Substitutions in an antibody Fv designed against a phage gp6-like connector protein

The target is the phage gp6-like head-tail connector protein from Candidatus Falkowbacteria bacterium.

Target sequence: MGTYISQSDVENVFGEDNVLVWSDLDASDSVDATRIATGIATAEEDVENRFRDGDYAIPFSSALSTIKDWCAKLAGLWLYECRPKRDSDTDDEYYAKMREQVDVDIDAYTSGQRRLNLTRADSGSPRAPVVV

Starting Fv, with the heavy and light chains each numbered sequentially: VH: EVQLQESGPSLVKPSQTLSLTCSVTGDSIANNAQSWIRKFPGNKLEYMGYIAKGGVIFYHPSLKSRISITRDTSKNQHYLQLSSVTTEDTATYYCANNNYKYWGEGTLVTVSA VL: DIVLTQSPATLSVTPGDSVSLSCRASQSVYSRLHWYQQKSHESPRLLIKYARIRVSGIPSRFSGSGSGTDFTLSINSVETEDFGMYFCQQNVRFRYTFGGGTKLEIK

In silico complex, binder last:
């Protein structure tokens, strides 16, 4: 269980079969709950670090659907990318584009083009985006 | 303020194991990922390995057979061991945490016969 | 591994000049490129994270730009405390790498 998301949030994005296959590096035919939890923790830390020292309190004051979506995508991408590289991986380009879109979307909020409705680092009300 | 301090021997003989400790104050190491980086003569930086918040460990492939990274959250310390060292392992060793925002002072380790 | 190539290796300038330091990746690192400063006898200091985000406490004369494979660190009106080494670093996947560095020195 992560701070913002759970295993089911990752599975809702990528499907249970993909999460099972990507987490199971030991061919046990079952999910590796420890690897999934690590992927979730890594993704949540990545998102938090993008916003740390900016306008919003960290940890985020609530798990907005936008934050959950970023974390779930980044966690599943982490699981996919931690697998040994295979010559037949035709999905690499698809998932590379997904990572790019997540990064672009987050950049819109860290640059101040968009705002999250969350508690600010200065404990104030939500305010106009900050230009960085 | 988070502070990191590396400690360990400054001189190690070839074929021995280099052992370093990173002591952390100002935050619990259980809250962040922890990493080791070294700087060779000539200003080349090399990422050595990383222990994630959840305890999963990742090593640079070139070091995988000789490196061990561990931690003790009750002492707020994490550790590097590098076995079978050669003169090519002479470097300044740094510990760092959480997106490399916080680094230790670094410790020079010389591998010499 | 993703190779980061920094250029120039050395950049000699007078205080007050504006400079640009380049980092090129061998494959896309998206926006996951970070810039560090290291002065003599000091540990590295993170300046810019995720290509463009200035870390708290870093002077506004530092800025970063780029995405994908080509990145730039800009310093407007170099000050005497800015001389030292500058490194880029990528954190795509768990195989993080650093560039070879650019030395910023006084002319």
């Amino acid at each position: 269980m992560g701070t913002y998301i759970s295993q089911s949030d990752v599975e809702n994005v990528f499907g249970e079969d993909n999460v099972l296959v990507w987490s199971d590096l030991d061919a046990s035919d079952s999910v590796d709950a420890t690897r999934i939890a690590t992927g979730i923790a890594t993704a949540e830390e990545d998102v938090e670090n993008r916003f740390r020292d900016g306008d919003y309190a960290i940890p985020f004051s609530s798990a907005l659907s936008t934050i959950k979506d970023w974390c779930a995508k980044l966690a599943g991408l982490w699981l996919y990318e931690c697998r040994p590289k295979r010559d037949s991986d035709t999905d690499d380009e698809y998932y590379a584009k997904m990572r790019e879109q997540v990064d672009v979307d987050i950049d819109a909020y860290t640059s101040g083009q968009r705002r999250l409705n969350l508690t600010r680092a200065d404990s104030g009300s939500p305010r106009a985006p900050v230009v960085v | 303020e988070v502070q990191l301090q590396e400690s360990g021997p400054s001189l190690v003989k070839p074929s021995q194991t280099l052992s370093l400790t990173c002591s952390v104050t100002g935050d619990s190491i259980a809250n962040n990922a922890q990493s080791w980086i070294r700087k060779f003569p000539g200003n080349k930086l090399e990422y050595m390995g990383y222990i994630a918040k959840g305890g999963v460990i990742f090593y640079h492939p070139s070091l995988k057979s000789r490196i061990s990274i561990t931690r003790d959250t009750s002492k707020n310390q994490h550790y590097l061991q590098l076995s079978s060292v050669t003169t090519e392992d002479t470097a300044t060793y740094y510990c760092a945490n959480n997106n490399y925002k916080y680094w230790g002072e670094g410790t020079l380790v010389t591998v010499s016969a | 591994d993703i190779v980061l190539t920094q250029s120039p290796a050395t950049l000699s300038v007078t205080p007050g000049d504006s400079v640009s330091l380049s980092c090129r990746a061998s494959q896309s690192v998206y926006s996951r490129l970070h810039w560090y400063q290291q002065k003599s006898h000091e540990s590295p200091r993170l300046l810019i994270k995720y290509a463009r985000i200035r870390v708290s406490g870093i002077p506004s004369r530092f800025s970063g730009s780029g995405s994908g494979t080509d990145f730039t660190l800009s310093i407007n009106s170099v000050e005497t405390e800015d001389f030292g080494m500058y490194f880029c670093q990528q954190n795509v996947r768990f195989r993080y790498t650093f560039g070879g560095g650019t030395k910023l020195e006084i002319k």

All structures and binding changes described here come from computational prediction, and none has been measured.

Trial 1. With heavy N99P, predicted binding is weakened relative to the parent, the best design so far. The original asparagine, in CDR-H3, rests against N49 on a target helix, and the variant cannot be placed on the target with confidence. Proline removes a polar side chain and restricts the backbone, so either the lost contact or a change in loop shape could be responsible.

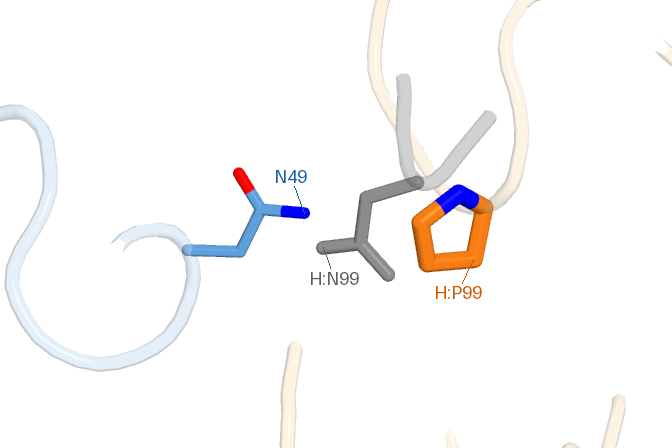
Heavy N99P is shown beside target N49, with the old side chain in gray, the new one in orange and target residues in blue. Throughout, dashed lines are the polar contacts of just the one model drawn; some don't hold up in repeat predictions, and the text doesn't count them.

Trial 2. On this prediction, light R52S together with light I53T would make binding weaker. In the parent's CDR-L2, light R52 forms a salt bridge with target D107, while light I53 only grazes target R50 and T110. No reliable binding mode emerges for the variant. Serine cannot replace the charge of arginine, which makes the salt bridge a plausible cause, although the two substitutions are not tested separately.

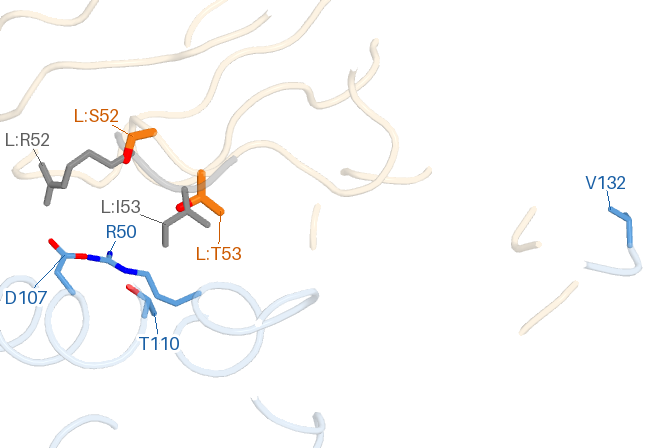
Light R52S and I53T are shown with target R50, D107, T110 and V132.

Trial 3. The binder with light K49Y is expected to underperform the parent by a wide margin. Although it belongs to the framework, this lysine hydrogen-bonds to the backbone of target N49 and R52, where a helix gives way to a loop. A flexible side chain ending in an amine suits backbone carbonyls well. A rigid tyrosine ring probably cannot reach them in the same way, and the variant's position on the target is uncertain.

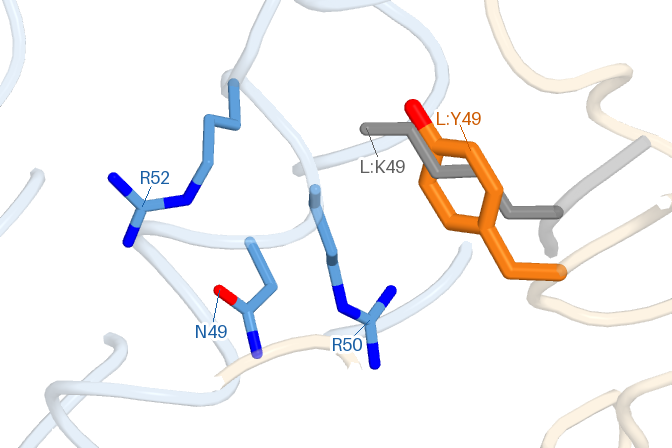
Light K49Y is shown with target N49, R50 and R52.

Trial 4. For light Y50F combined with light S56E, predicted binding is greatly weakened, and no dependable complex is obtained. Both positions lie in CDR-L2, where light Y50 hydrogen-bonds to target D46 and lies against target N49 and R50, and light S56 touches target D53. Phenylalanine keeps the ring but lacks the hydroxyl, while glutamate may bring a negative charge close to an aspartate. Either could be costly, and this trial cannot distinguish them.

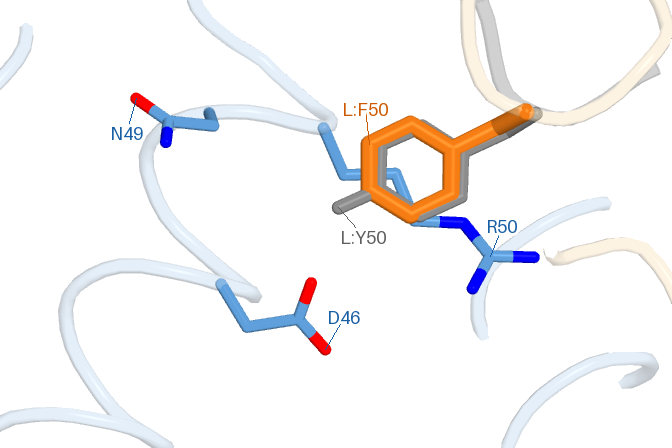
Light Y50F is shown with target D46, N49 and R50.

Trial 5. Light R32K would, by prediction, leave binding about the same. The CDR-L1 arginine forms salt bridges with target D46 and D103, but also sits close to the like charges of target R50 and R99. Lysine keeps the bridge to D46 and remains near R99, while losing both the bridge to D103 and the proximity to R50. Elsewhere, light S31 gains hydrogen bonds to target D103, and heavy F58 meets target T38. These gains and losses appear to balance, and the parent is retained.

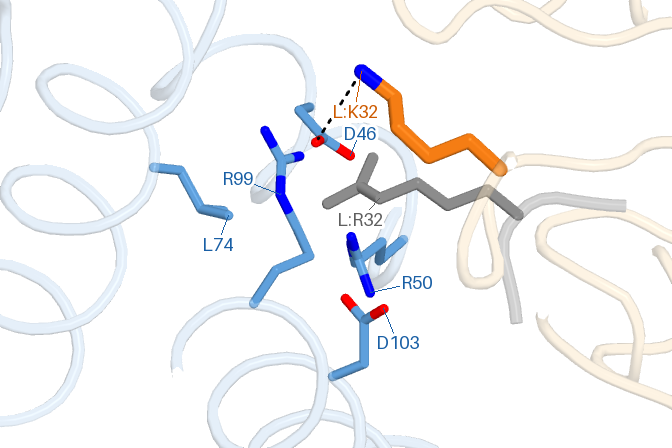
Light R32K is shown with target D46, R50, L74, R99 and D103.

Trial 6. The binder with light R32N is predicted to outbind the parent by a wide margin. Asparagine gives up the salt bridges but escapes the repulsion, and it hydrogen-bonds to target R99. Light S31 again bonds to target D103, heavy N99 gains contact with target R52, and light S56 largely withdraws from target D53. Because the S31 bonds also appear with lysine, they are unlikely to explain the gain alone. More probably, this patch of mixed charges prefers a compact, neutral, polar residue to a cation. The variant becomes the parent.

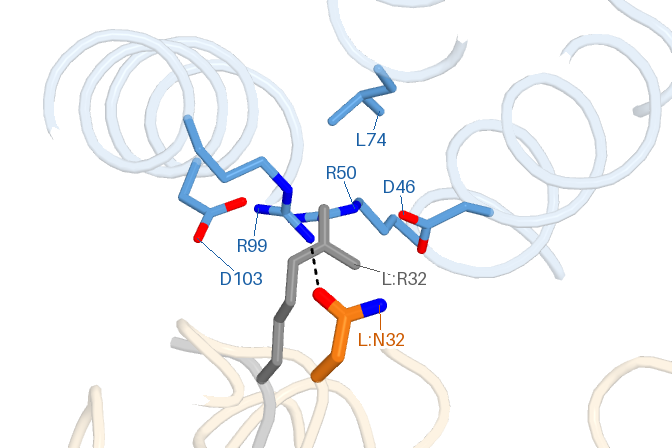
Light R32N is shown with target D46, R50, L74, R99 and D103.

Trial 7. With light Y50S, predicted binding is greatly weakened relative to the new parent. Here the tyrosine hydrogen-bonds to the side chain and backbone of target D46 and lies across target D46, N49 and R50. Serine retains a hydroxyl, but it is probably too short to reach the same partners or cover this stretch of helix. The variant has no well-defined placement.

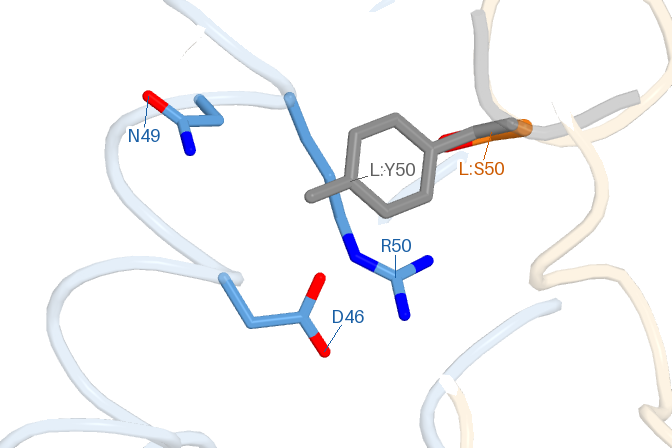
Light Y50S, laid onto the earlier design's pose, is shown with target D46, N49 and R50.

Trial 8. On this prediction, light S31G would make binding much weaker. The CDR-L1 serine sits against target D103 and hydrogen-bonds to it through both side chain and backbone. Glycine makes only marginal contact there, and neighbouring light Y30 loses its contact with target E100. Since glycine also gives the backbone more freedom, the cost may reflect a loosened loop as well as the missing hydroxyl.

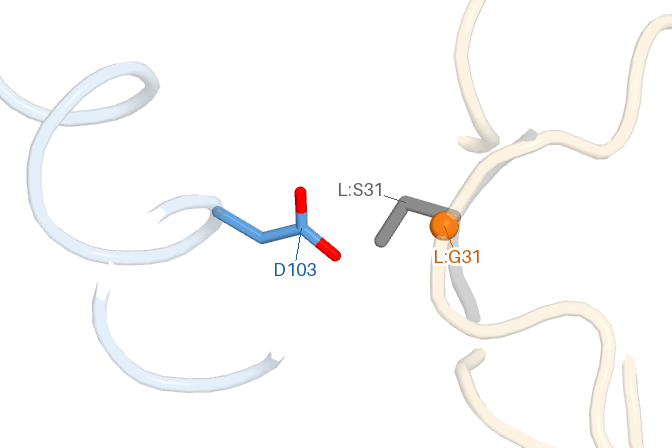
Light S31G is shown with target D103.

Trial 9. The binder with light Y30L and light R93L is expected to fall far short of the parent. Light Y30, in CDR-L1, hydrogen-bonds to target E81 and spreads over target E81, A96, R99 and E100, whereas light R93, in CDR-L3, only brushes target E81 and C82. Leucine offers neither a hydroxyl nor a positive charge to these acidic surroundings, and the modelled complex becomes unreliable. The tyrosine has more contact to lose, but its share of the effect is not isolated.

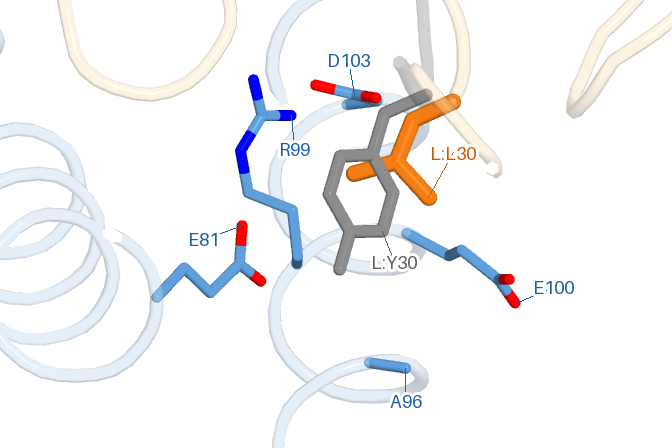
Light Y30L, laid onto the earlier design's pose, is shown with target E81, A96, R99, E100 and D103.

Trial 10. For light S31D paired with light F94Q, predicted binding is greatly weakened, leaving the new contacts unresolved. Aspartate puts a negative charge where serine donates a hydrogen bond to target D103, which is likely to be repulsive. In CDR-L3, glutamine replaces a nonpolar ring that rests on target C82. Both are plausible liabilities, and neither can be singled out.

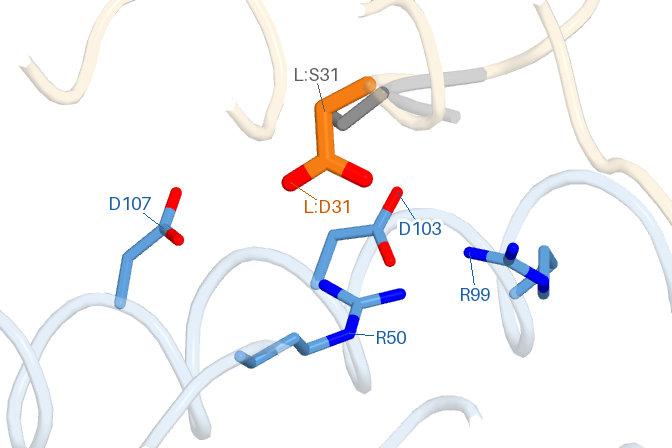
Light S31D, laid onto the earlier design's pose, is shown with target R50, R99, D103 and D107.

Trial 11. Light Y50I would, by prediction, make binding much weaker. Isoleucine supplies hydrophobic bulk, but it is shorter than tyrosine, branches near the backbone and has no polar tip. The variant finds no convincing fit, which suggests that bulk alone cannot replace the flat ring and its hydroxyl against target D46, N49 and R50.

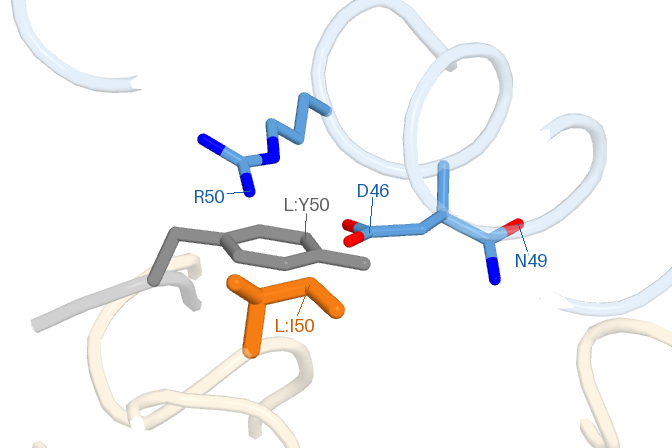
Light Y50I is shown with target D46, N49 and R50.

Trial 12. The binder with light Y30A is predicted to underperform the parent severely, and its placement is uncertain. A methyl group can neither hydrogen-bond to target E81 nor span the surface formed by target A96, R99 and E100. Made alone, this substitution shows that the tyrosine matters in its own right, as trial 9 could only suggest.

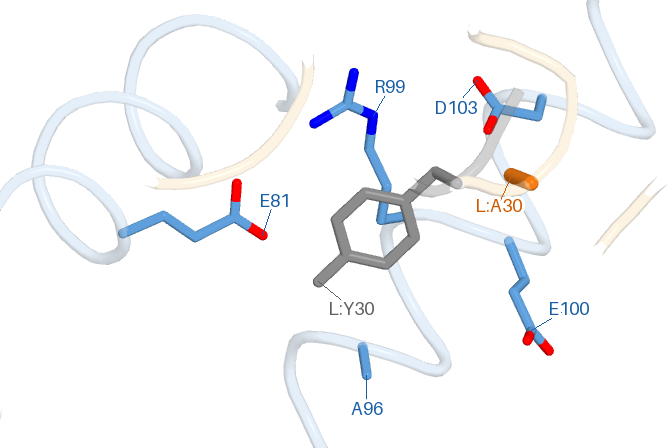
Light Y30A is shown with target E81, A96, R99, E100 and D103.

Trial 13. With heavy K53Y and light N32W, predicted binding is greatly weakened. In the parent, heavy K53 in CDR-H2 forms a salt bridge with target E48, and light N32 hydrogen-bonds to target R99. Tyrosine removes the charge at the first site, and tryptophan may crowd the polar patch at the second. With no trustworthy structure for the variant, the loss cannot be divided between them.

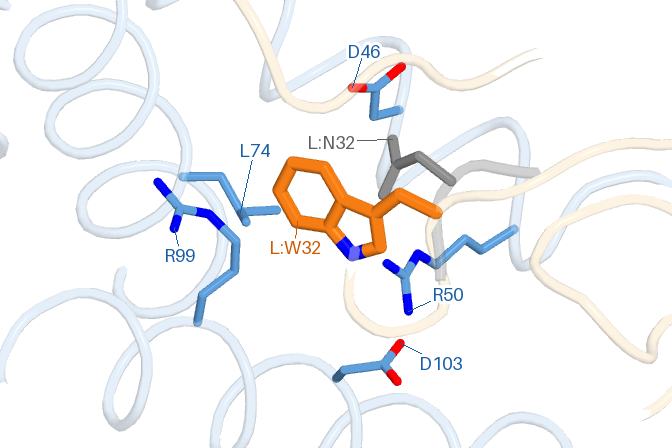
Light N32W is shown with target D46, R50, L74, R99 and D103.

Trial 14. On this prediction, light I53M with light S56L would make little difference to binding. Methionine rests on target T110 as isoleucine does, and leucine, like serine, only skims target D53, so both CDR-L2 positions appear to tolerate some change. Light S31 loses its hydrogen bonds to target D103 without an evident net penalty, which suggests that those bonds do not fully explain trial 8. The parent is retained.

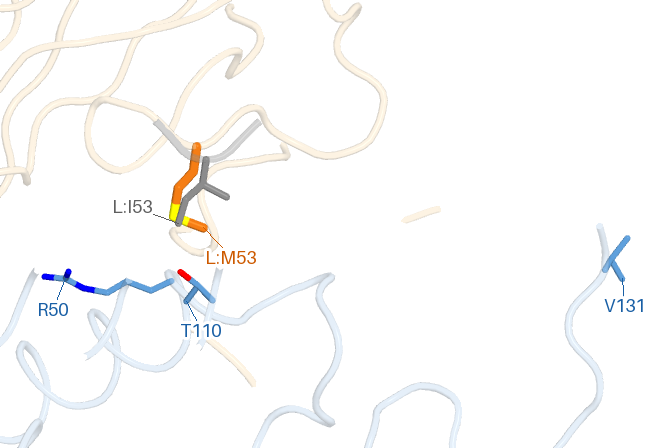
Light I53M is shown with target R50, T110 and V131.

Trial 15. The binder with heavy G54I and light F94P is expected to outbind the parent. The CDR-H2 glycine has no consistent contact with the target, whereas isoleucine lies against A37 and T38 on a target helix. In CDR-L3, proline keeps the phenylalanine's contact with target C82 and adds target W78. Light N32 also gains a hydrogen bond to target D46. In exchange, heavy K53 loses its salt bridge with target E48, heavy V56 leaves target T38, and light Y50 no longer bonds to the backbone of target D46. Better nonpolar packing plausibly outweighs these losses, though neither substitution can be credited alone. Both are carried forward.

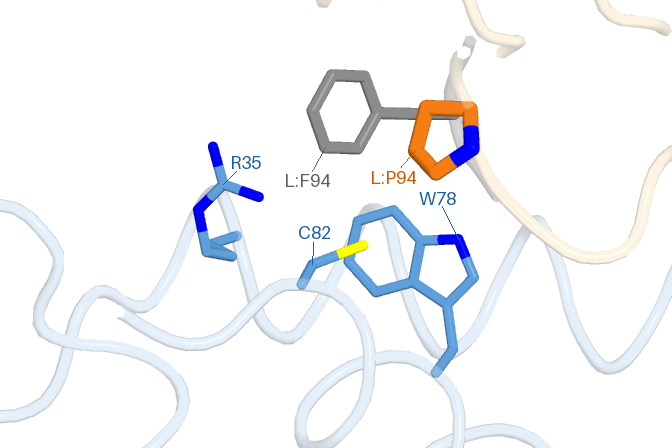
Light F94P is shown with target R35, W78 and C82.

Trial 16. With light Y50V, predicted binding is greatly weakened, and the variant has no settled position on the target. In this parent, the tyrosine lies against target D46, N49 and R50 without a hydrogen bond. The loss therefore suggests that the ring's broad surface matters in itself, and that valine, like serine and isoleucine, cannot supply it.

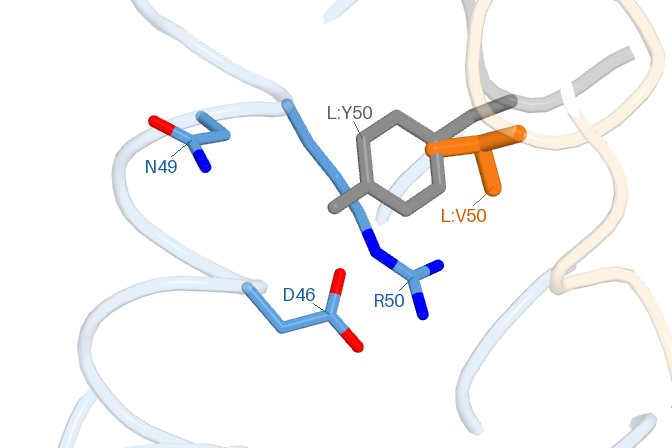
Light Y50V is shown with target D46, N49 and R50.

The best design overall is that of trial 15, which carries light R32N, heavy G54I and light F94P. Its interface is modelled with confidence, and it is predicted to bind far better than the starting Fv.

Final sequence: VH: EVQLQESGPSLVKPSQTLSLTCSVTGDSIANNAQSWIRKFPGNKLEYMGYIAKIGVIFYHPSLKSRISITRDTSKNQHYLQLSSVTTEDTATYYCANNNYKYWGEGTLVTVSA VL: DIVLTQSPATLSVTPGDSVSLSCRASQSVYSNLHWYQQKSHESPRLLIKYARIRVSGIPSRFSGSGSGTDFTLSINSVETEDFGMYFCQQNVRPRYTFGGGTKLEIK

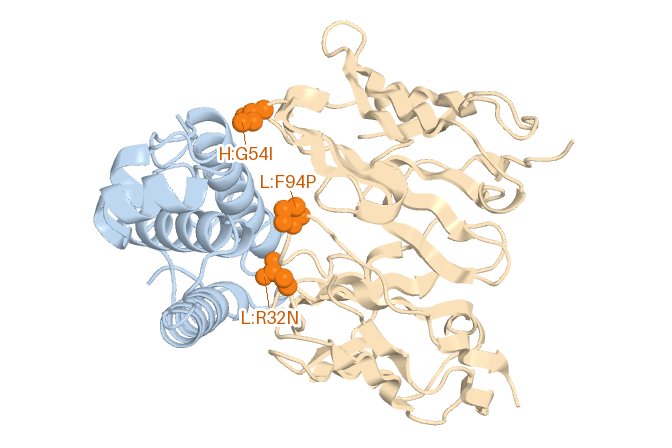
The whole final complex is shown with the target in pale blue, the binder in pale orange and the side chains that differ from the start as orange spheres.

Against this target, the predictions favor an interface carried mainly by the light chain. They call for tyrosine at light 30, over target A96, R99 and E100, and at light 50, over target D46, N49 and R50. Light 31 is best left as serine beside target D103, and light 32 suits a compact, neutral amide that can bond to both target D46 and R99. Lysine at light 49 serves the target backbone at N49 and R52.

The favored design also pairs light R52 with target D107, light R93 with target E81 and heavy K101 with target D53, although none of these salt bridges is tested alone. Heavy I54 and light P94, supported only as a pair, join heavy F58 in covering target A37, T38, W78 and C82. The predictions argue against a positive charge at light 32, small or aliphatic replacements for either tyrosine, glycine at light 31, tyrosine at light 49 and proline at heavy 99. On the weaker evidence of paired substitutions, they also discourage an acid at light 31 or 56 and a bulky ring at light 32.